# Recognising the strands of a YadA-like C-terminal region

An arginine flanked by two tyrosines marks this site on the YadA-like C-terminal region from Pseudomonadota. A polar loop lies to one side, and neighbouring strands carry hydrophobic side chains interspersed with glycines. The binder, a 63-residue miniprotein, lays two helices across them. All structures and binding outcomes here are computed predictions, not measurements.

Target sequence: MTNVKAGTEDTDAVNFSQLKATEKNINNKINNIDSKVNKVDKRLRAGIAGATATAGLPQAYLPGKSMLATAGDTYRNEAAIAVGYSRISDNGKVIYKLTGNSNTRGDFGGSIGMGYQW

Starting binder: DPSRQDLQDLFDKLEATADEATLGLGEFMNGEISLEEMAERWADAIEKADNAVDDFEEIADSN

Folding the sequences together gives this model.
Amino acid sequence: MTNVKAGTEDTDAVNFSQLKATEKNINNKINNIDSKVNKVDKRLRAGIAGATATAGLPQAYLPGKSMLATAGDTYRNEAAIAVGYSRISDNGKVIYKLTGNSNTRGDFGGSIGMGYQW
Amino acid sequence: DPSRQDLQDLFDKLEATADEATLGLGEFMNGEISLEEMAERWADAIEKADNAVDDFEEIADSN
């Protein structure tokens, strides 16, 4: 079957040119999605490096003392550094820790934690 | 013992200081402020956090 007109209605048959154009459009969308997935993957790996570096920060151990700390991590070819400040209150019952991190993808984050002990 | 509202008030104050510190880090990373300016913002956030904790302890200990 040759010289088939392009379908224009929902109940029309499609011709070979319409099928090839649809395939090209789908492949372009798949390539765009593939590119986005790769970028998201790398940014998430860098984010994990930041979170892991933050988890590696030591903290103050003694009542009334403060600690300034740093840690680093690498994860699947991405890296991050973290800094943290922590303090235990004078009576020893409250601790807080303020952190920040930065990674190889140019992303950053911050966190605060608090503990009450008795 | 601290009340639930006292704990919530402390969390809210600490969260606000974390937001300030994170903003300062971001501005430094973007080249908008110097390392020294970022360090000053962190020092300010730490002072506010310390005051909030000290105030909380006074309330908790008075009960």
């Amino acid at each position: 079957m040759t010289n088939v007109k392009a379908g224009t209605e929902d109940t029309d048959a499609v011709n070979f040119s319409q099928l090839k154009a649809t395939e090209k459009n789908i492949n372009n969308k798949i390539n765009n999605i593939d590119s986005k997935v790769n970028k998201v993957d790398k940014r998430l790996r860098a984010g994990i490096a930041g979170a892991t570096a933050t988890a590696g920060l030591p903290q103050a151990y003694l009542p009334g003392k403060s600690m300034l700390a740093t840690a680093g991590d690498t994860y699947r070819n991405e890296a991050a550094i973290a800094v943290g400040y922590s303090r235990i209150s004078d009576n020893g019952k409250v601790i807080y820790k303020l952190t920040g991190n930065s990674n190889t993808r140019g992303d950053f984050g911050g966190s605060i934690g608090m503990g009450y002990q008795w | 013992d601290p009340s639930r509202q006292d704990l919530q008030d402390l969390f809210d104050k600490l969260e606000a200081t974390a937001d300030e510190a994170t903003l300062g880090l971001g501005e430094f990373m973007n080249g908008e402020i110097s390392l020294e300016e970022m360090a000053e913002r962190w020092a300010d956030a730490i002072e506010k956090a310390d005051n909030a904790v000290d105030d909380f302890e006074e309330i908790a200990d008075s009960n």

Binder helix 1 runs from target Y116 and M114 toward F108, and helix 2 returns past Y85, Y96 and the arginine, R87, to the loop at S89, D90 and N91. Residues numbered above 63 belong to the target, and all others named here belong to the binder. Each mutant is compared with the baseline, the best design up to that point.

## The ends of the helix pair

As a result of W42->S in helix 2, predicted affinity toward the target falls. The tryptophan covers target V83, L98, T99 and G100, whereas serine makes no lasting contact. Binder A21 and L25 also lose their contacts with L98 and G100, respectively. A broad ring probably fills the space above a glycine in a way that serine cannot.

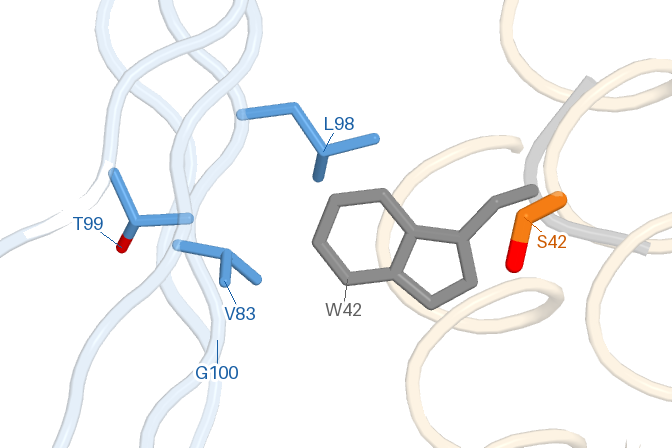
W42->S beside target V83, L98, T99 and G100, with the old side chain gray, the new one orange and target residues blue. In every panel, a dashed line is a polar contact in that particular model; the text follows the consensus of the predictions, so the two can differ.

The binder bearing R4->E, early in helix 1, is predicted to outperform the baseline. Neither side chain steadily touches the target. Elsewhere, binder L10 gains contact with V94 and V53 with S89, although D54 approaches the like charge of D90. The benefit appears indirect, and the contacts do not reveal its cause. E4 is carried forward.

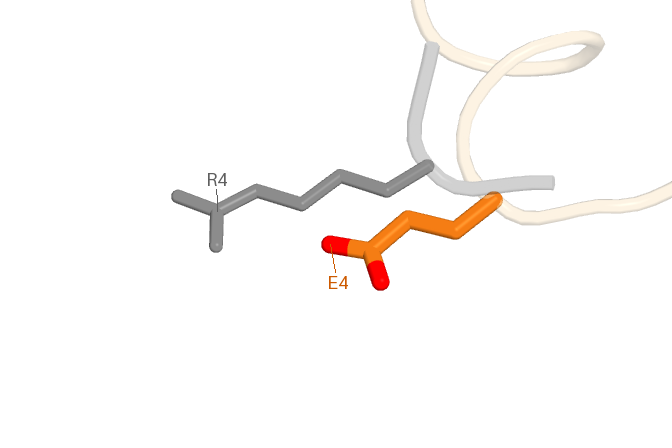
R4->E, with no target residue near enough to be drawn.

## The hydrophobic strands and the adjoining loop

With L14->F, L25->Q and E57->A together, predicted binding worsens sharply. F14 keeps the leucine's partners, target Y96, I112 and M114, and Q25 stays on G100 and F108 while adding a hydrogen bond to the N101 backbone. A57, however, gives up the glutamate's hydrogen bonds to the target loop, and binder P2 and L7 leave Y116. Losing the loop bonds is a plausible cost, but no single replacement can be blamed.

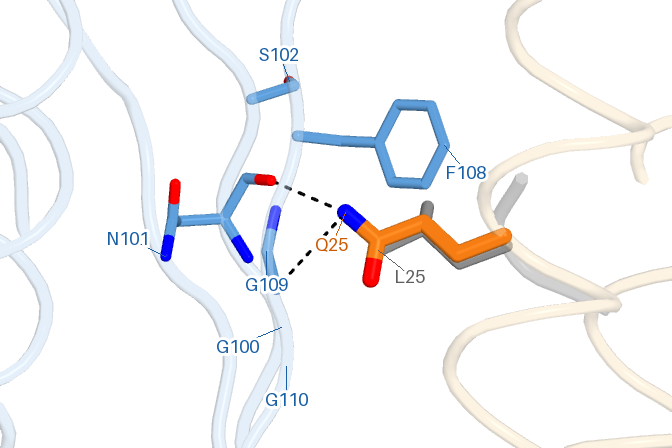
L25->Q among target G100, N101, S102 and F108.

For L10->K in helix 1, the predicted outcome is a large loss of affinity. The leucine rests against target V94 and M114, and the lysine mutant has no reliably modelled bound position. Burying a charge between two nonpolar side chains is the likely penalty.

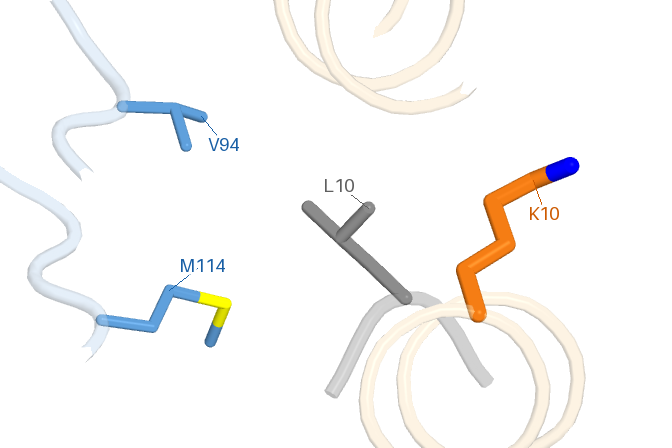
L10->K overlaid on the baseline pose, beside target V94 and M114.

As a result of L14->K, V53->I and E57->R, much of the predicted affinity is lost, and no convincing complex emerges. In the baseline, L14 lies against target Y96, I112 and M114, V53 meets S89, V94 and Y96, and E57 hydrogen-bonds to the loop. Arginine might seem to suit the nearby D90, but any such benefit could be masked by placing lysine in a hydrophobic patch.

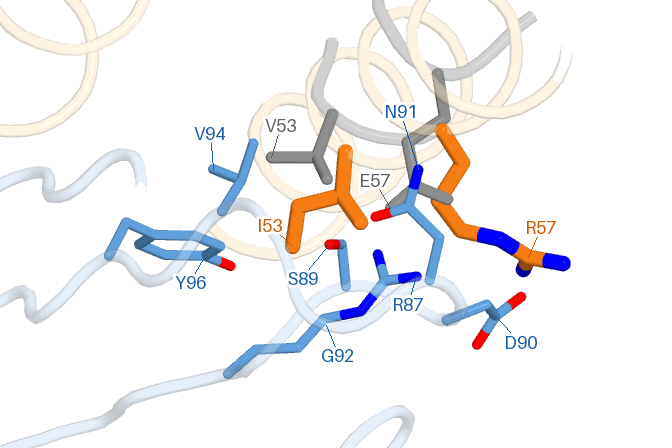
V53->I and E57->R overlaid on the baseline pose, near target S89, D90, N91, V94 and Y96.

The binder bearing D1->E, F11->R and D54->N falls far below the baseline in predicted binding and cannot be placed with confidence. D1 only grazes target K93, whereas F11 rests on M114 and D54 forms a salt bridge with R87. The mutant thus adds charge at a nonpolar contact and removes it from an ion pair, and either could contribute.

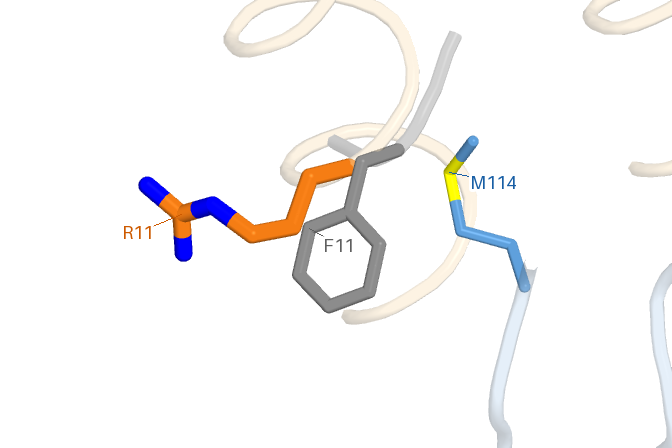
F11->R beside target M114.

Predicted binding with L7->V worsens greatly. From helix 1, leucine reaches target Y116, while the shorter valine merely brushes M114. Binder L10 loses V94 and V53 loses S89, although T22 and D61 gain contacts. Hydrophobicity alone seems insufficient here, and valine's shorter reach or lower helix propensity may be the difficulty.

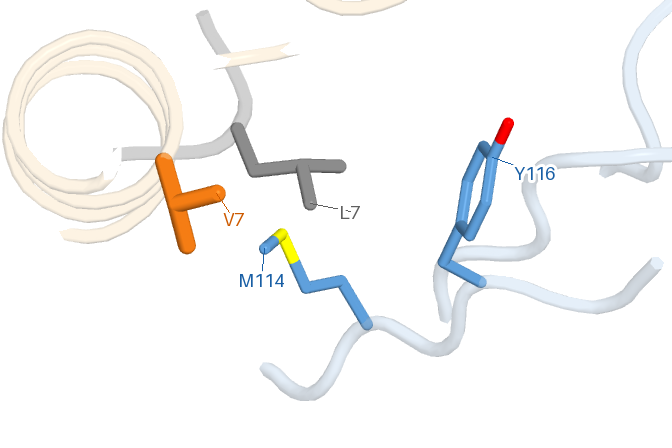
L7->V beside target M114 and Y116.

For L10->Q, A18->I and F56->Y together, the prediction is a steep loss of affinity, with no dependable bound arrangement. The original residues meet target V94 and M114 (L10), I112 (A18), and V94 and Y116 (F56). A polar glutamine may suit its patch as poorly as lysine does, and isoleucine may crowd I112, but the effects are not separated.

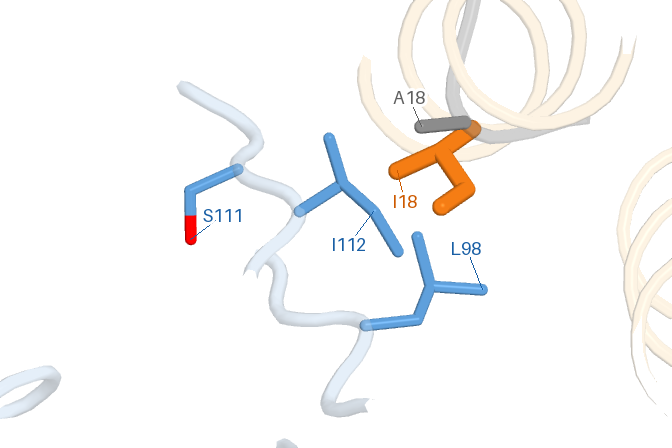
A18->I overlaid on the baseline pose, near target L98, S111 and I112.

As a result of F11->L in helix 1, predicted affinity drops steeply. Leucine still touches target M114, as phenylalanine does, but its neighbours lose partners: L7 parts from Y116, L10 from V94 and L14 from Y96. The aromatic ring may help seat this whole stretch of helix.

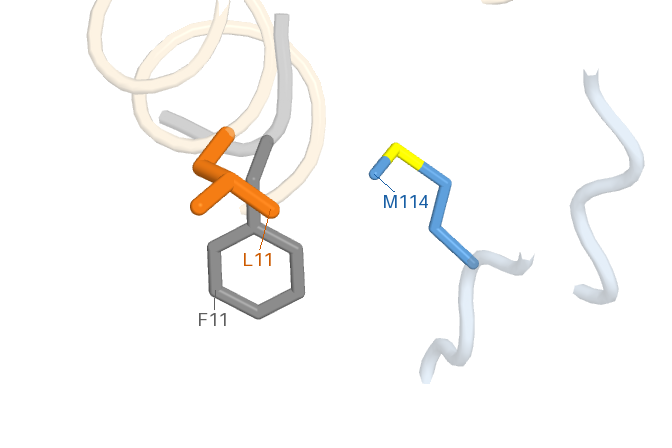
F11->L beside target M114.

## The region around target S102 and F108

The binder bearing L25->H, late in helix 1, outperforms the baseline in predicted binding. Histidine keeps the leucine's contacts with target G100 and F108, adds N101 and hydrogen-bonds to S102, while binder M29 gains G106. A flat ring with polar nitrogens seems well matched to a surface where a glycine, an aromatic ring and a hydroxyl meet. H25 joins E4 in the baseline.

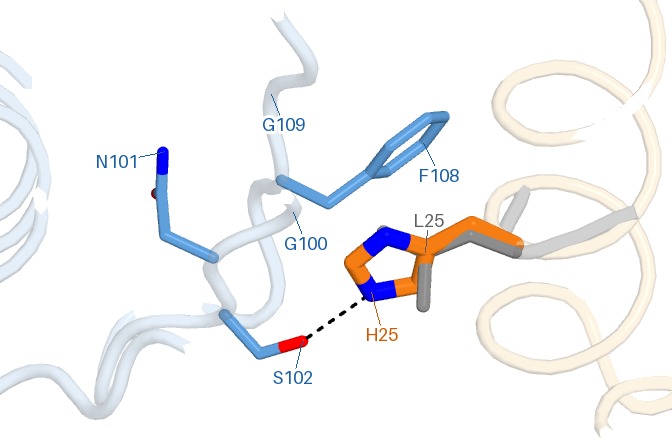
L25->H among target G100, N101, S102, F108 and G109.

Predicted binding with L23->F holds about level. Although close in sequence to H25, this position makes no persistent target contact with either side chain, so the larger ring apparently has nothing to engage. The baseline keeps L23.

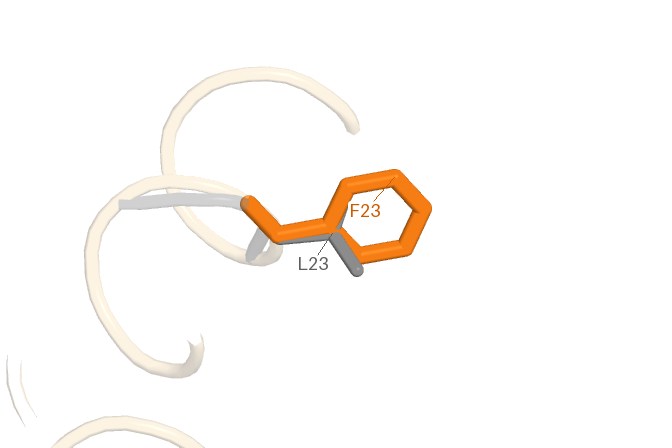
L23->F, with no target residue close enough to show.

## Helix 2 beside target V94

For D50->L, F56->G and E57->V, the computed outcome is a large loss of affinity, and the mutant finds no well-defined placement. Baseline D50 hydrogen-bonds to target Y85 and Y96 and pairs with R87, F56 covers V94, and E57 bonds to S89 and N91. The new side chains can form none of these polar bonds, and glycine both removes a ring and may loosen the helix. Their separate costs are unknown.

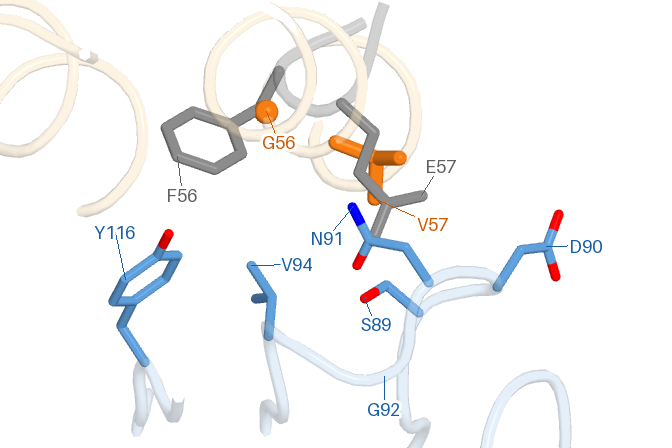
E57->V and F56->G overlaid on the baseline pose, near target S89, D90, N91, V94 and Y116.

With F56->Y alone, predicted affinity is neither appreciably gained nor lost. Both rings lie on target V94, and the hydroxyl finds no new partner, so F56 stays. This suggests that the earlier loss with L10->Q, A18->I and F56->Y owes more to the helix 1 replacements, though the baseline has since changed.

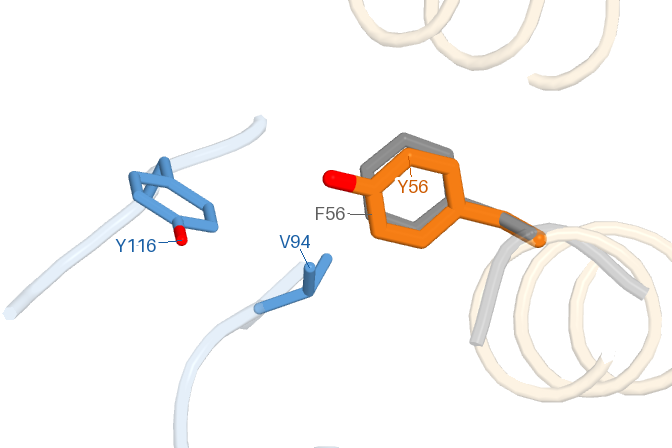
F56->Y beside target V94 and Y116.

The binder bearing T17->A, G24->A and F56->W is predicted to surpass the baseline. Tryptophan keeps target V94 and extends to Y116. Positions 17 and 24 make no steady target contact before or after, but alanine may stabilise helix 1. At the loop, binder D61 gains a hydrogen bond to N91 while E57 loses one to S89. The larger ring, a firmer helix or both could explain the gain, and all three replacements are carried forward.

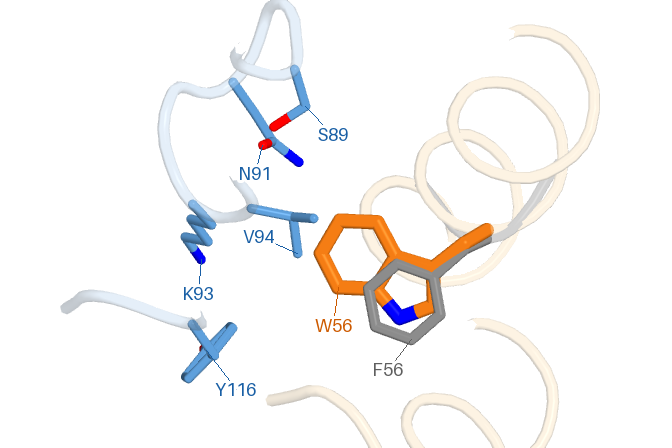
F56->W among target S89, N91, K93, V94 and Y116.

## Polar contacts and close packing along the strands

Predicted binding with D50->W in helix 2 worsens severely, leaving no trustworthy model of the complex. Aspartate links target Y85, Y96 and R87 through hydrogen bonds and a salt bridge. Tryptophan lacks the charge and the acceptor oxygens, and is probably too bulky for the same space.

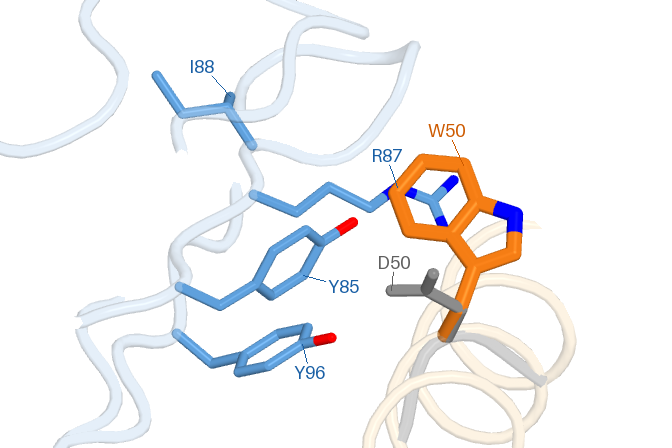
D50->W overlaid on the baseline pose, near target Y85, R87, I88 and Y96.

For H25->L, a return to the starting residue, the predicted outcome is a large loss of affinity. The hydrogen bond to target S102 disappears and the binder shifts, with leucine touching V83, G100, N101 and S102 but not F108. Binder T22 gains contacts nearby, while P2 and L7 leave Y116 and L10 leaves V94. Histidine may therefore help hold the whole helix in register.

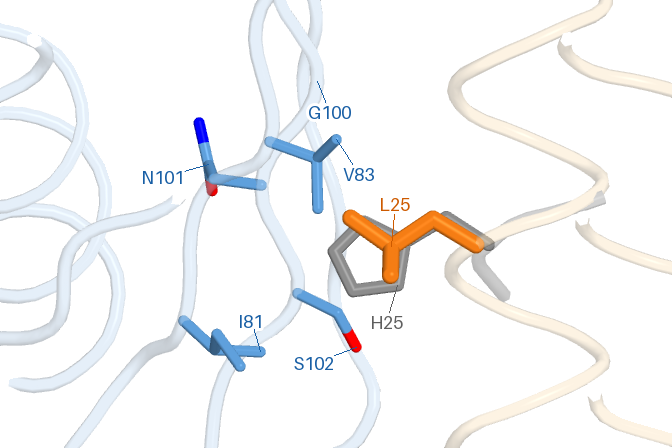
H25->L with the earlier binder overlaid on the new pose, near target I81, V83, G100, N101 and S102.

As a result of L7->F, T22->S and A49->S, predicted affinity falls a long way, and the binder's position becomes uncertain. In the baseline, L7 rests on target Y116, T22 skims F108 and G110, and A49 sits against Y96. Extra bulk at position 7 or a hydroxyl against the Y96 ring could be unfavourable, but the cause is unresolved.

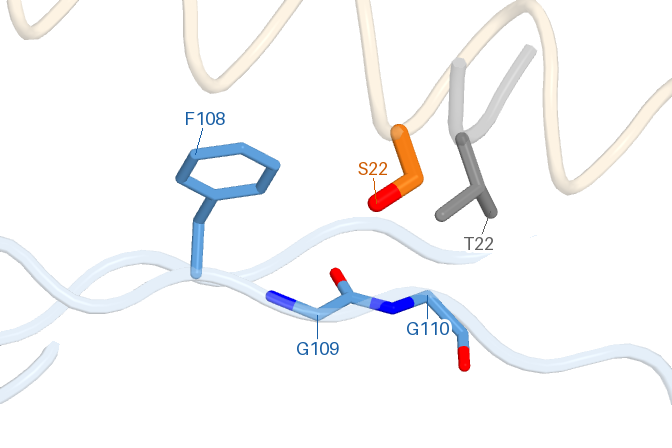
T22->S beside target F108, G109 and G110.

The binder bearing D50->E is predicted to underperform the baseline. Glutamate keeps the salt bridge to target R87 and the hydrogen bond to Y85, but loses the bond to Y96 and the backbone hydrogen bond with R87. Binder D54 also loses its salt bridge to R87. Since the charge is unchanged, the extra methylene probably upsets the geometry of the network, and D50 stays.

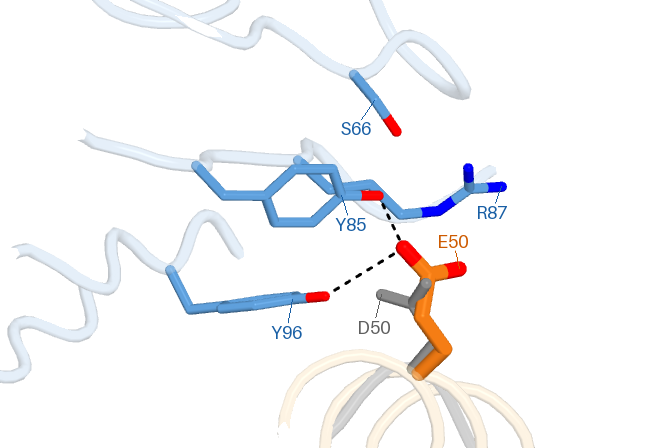
D50->E among target S66, Y85, R87 and Y96.

## The whole interface

The best design carries R4->E, T17->A, G24->A, L25->H and F56->W. It is predicted to bind far better than the starting binder, and its interface is modelled with confidence.

Final binder: DPSEQDLQDLFDKLEAAADEATLAHGEFMNGEISLEEMAERWADAIEKADNAVDDWEEIADSN

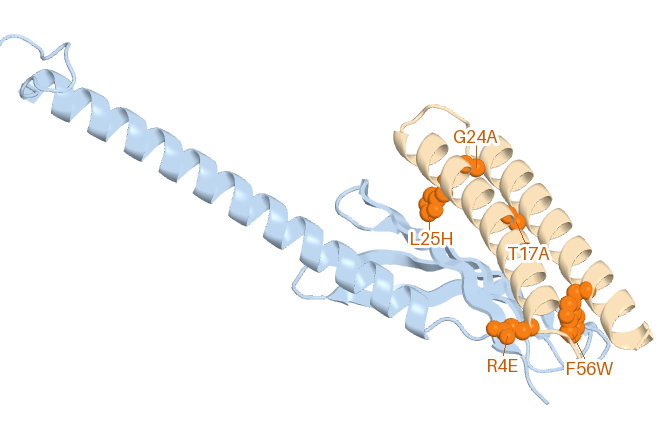
The final complex, with the target pale blue, the binder pale orange and side chains that differ from the start as orange spheres.

The predictions favour a hydrophobic face on helix 1, where L7, L10, F11 and L14 together cover target V94, Y96, I112, M114 and Y116. Size appears to matter, since even the conservative replacements at positions 7 and 11 are costly. Rings are favoured toward both ends of the site: W42 over target L98 to G100, and H25 beside F108 with a hydrogen bond to S102. Position 56 accepts an aromatic side chain at V94, though the gain with tryptophan is seen only alongside A17 and A24. Away from direct contact, glutamate is preferred to arginine at position 4.

On helix 2, the predictions favour the short acid D50 between target Y85, R87 and Y96. D54, E57 and D61 extend the polar contacts across R87 and the loop, though none is tested alone. The changes to avoid are charged or polar side chains on the hydrophobic face, smaller residues at positions 7, 11 and 42, loss of the histidine at 25, and a longer or bulkier side chain at 50.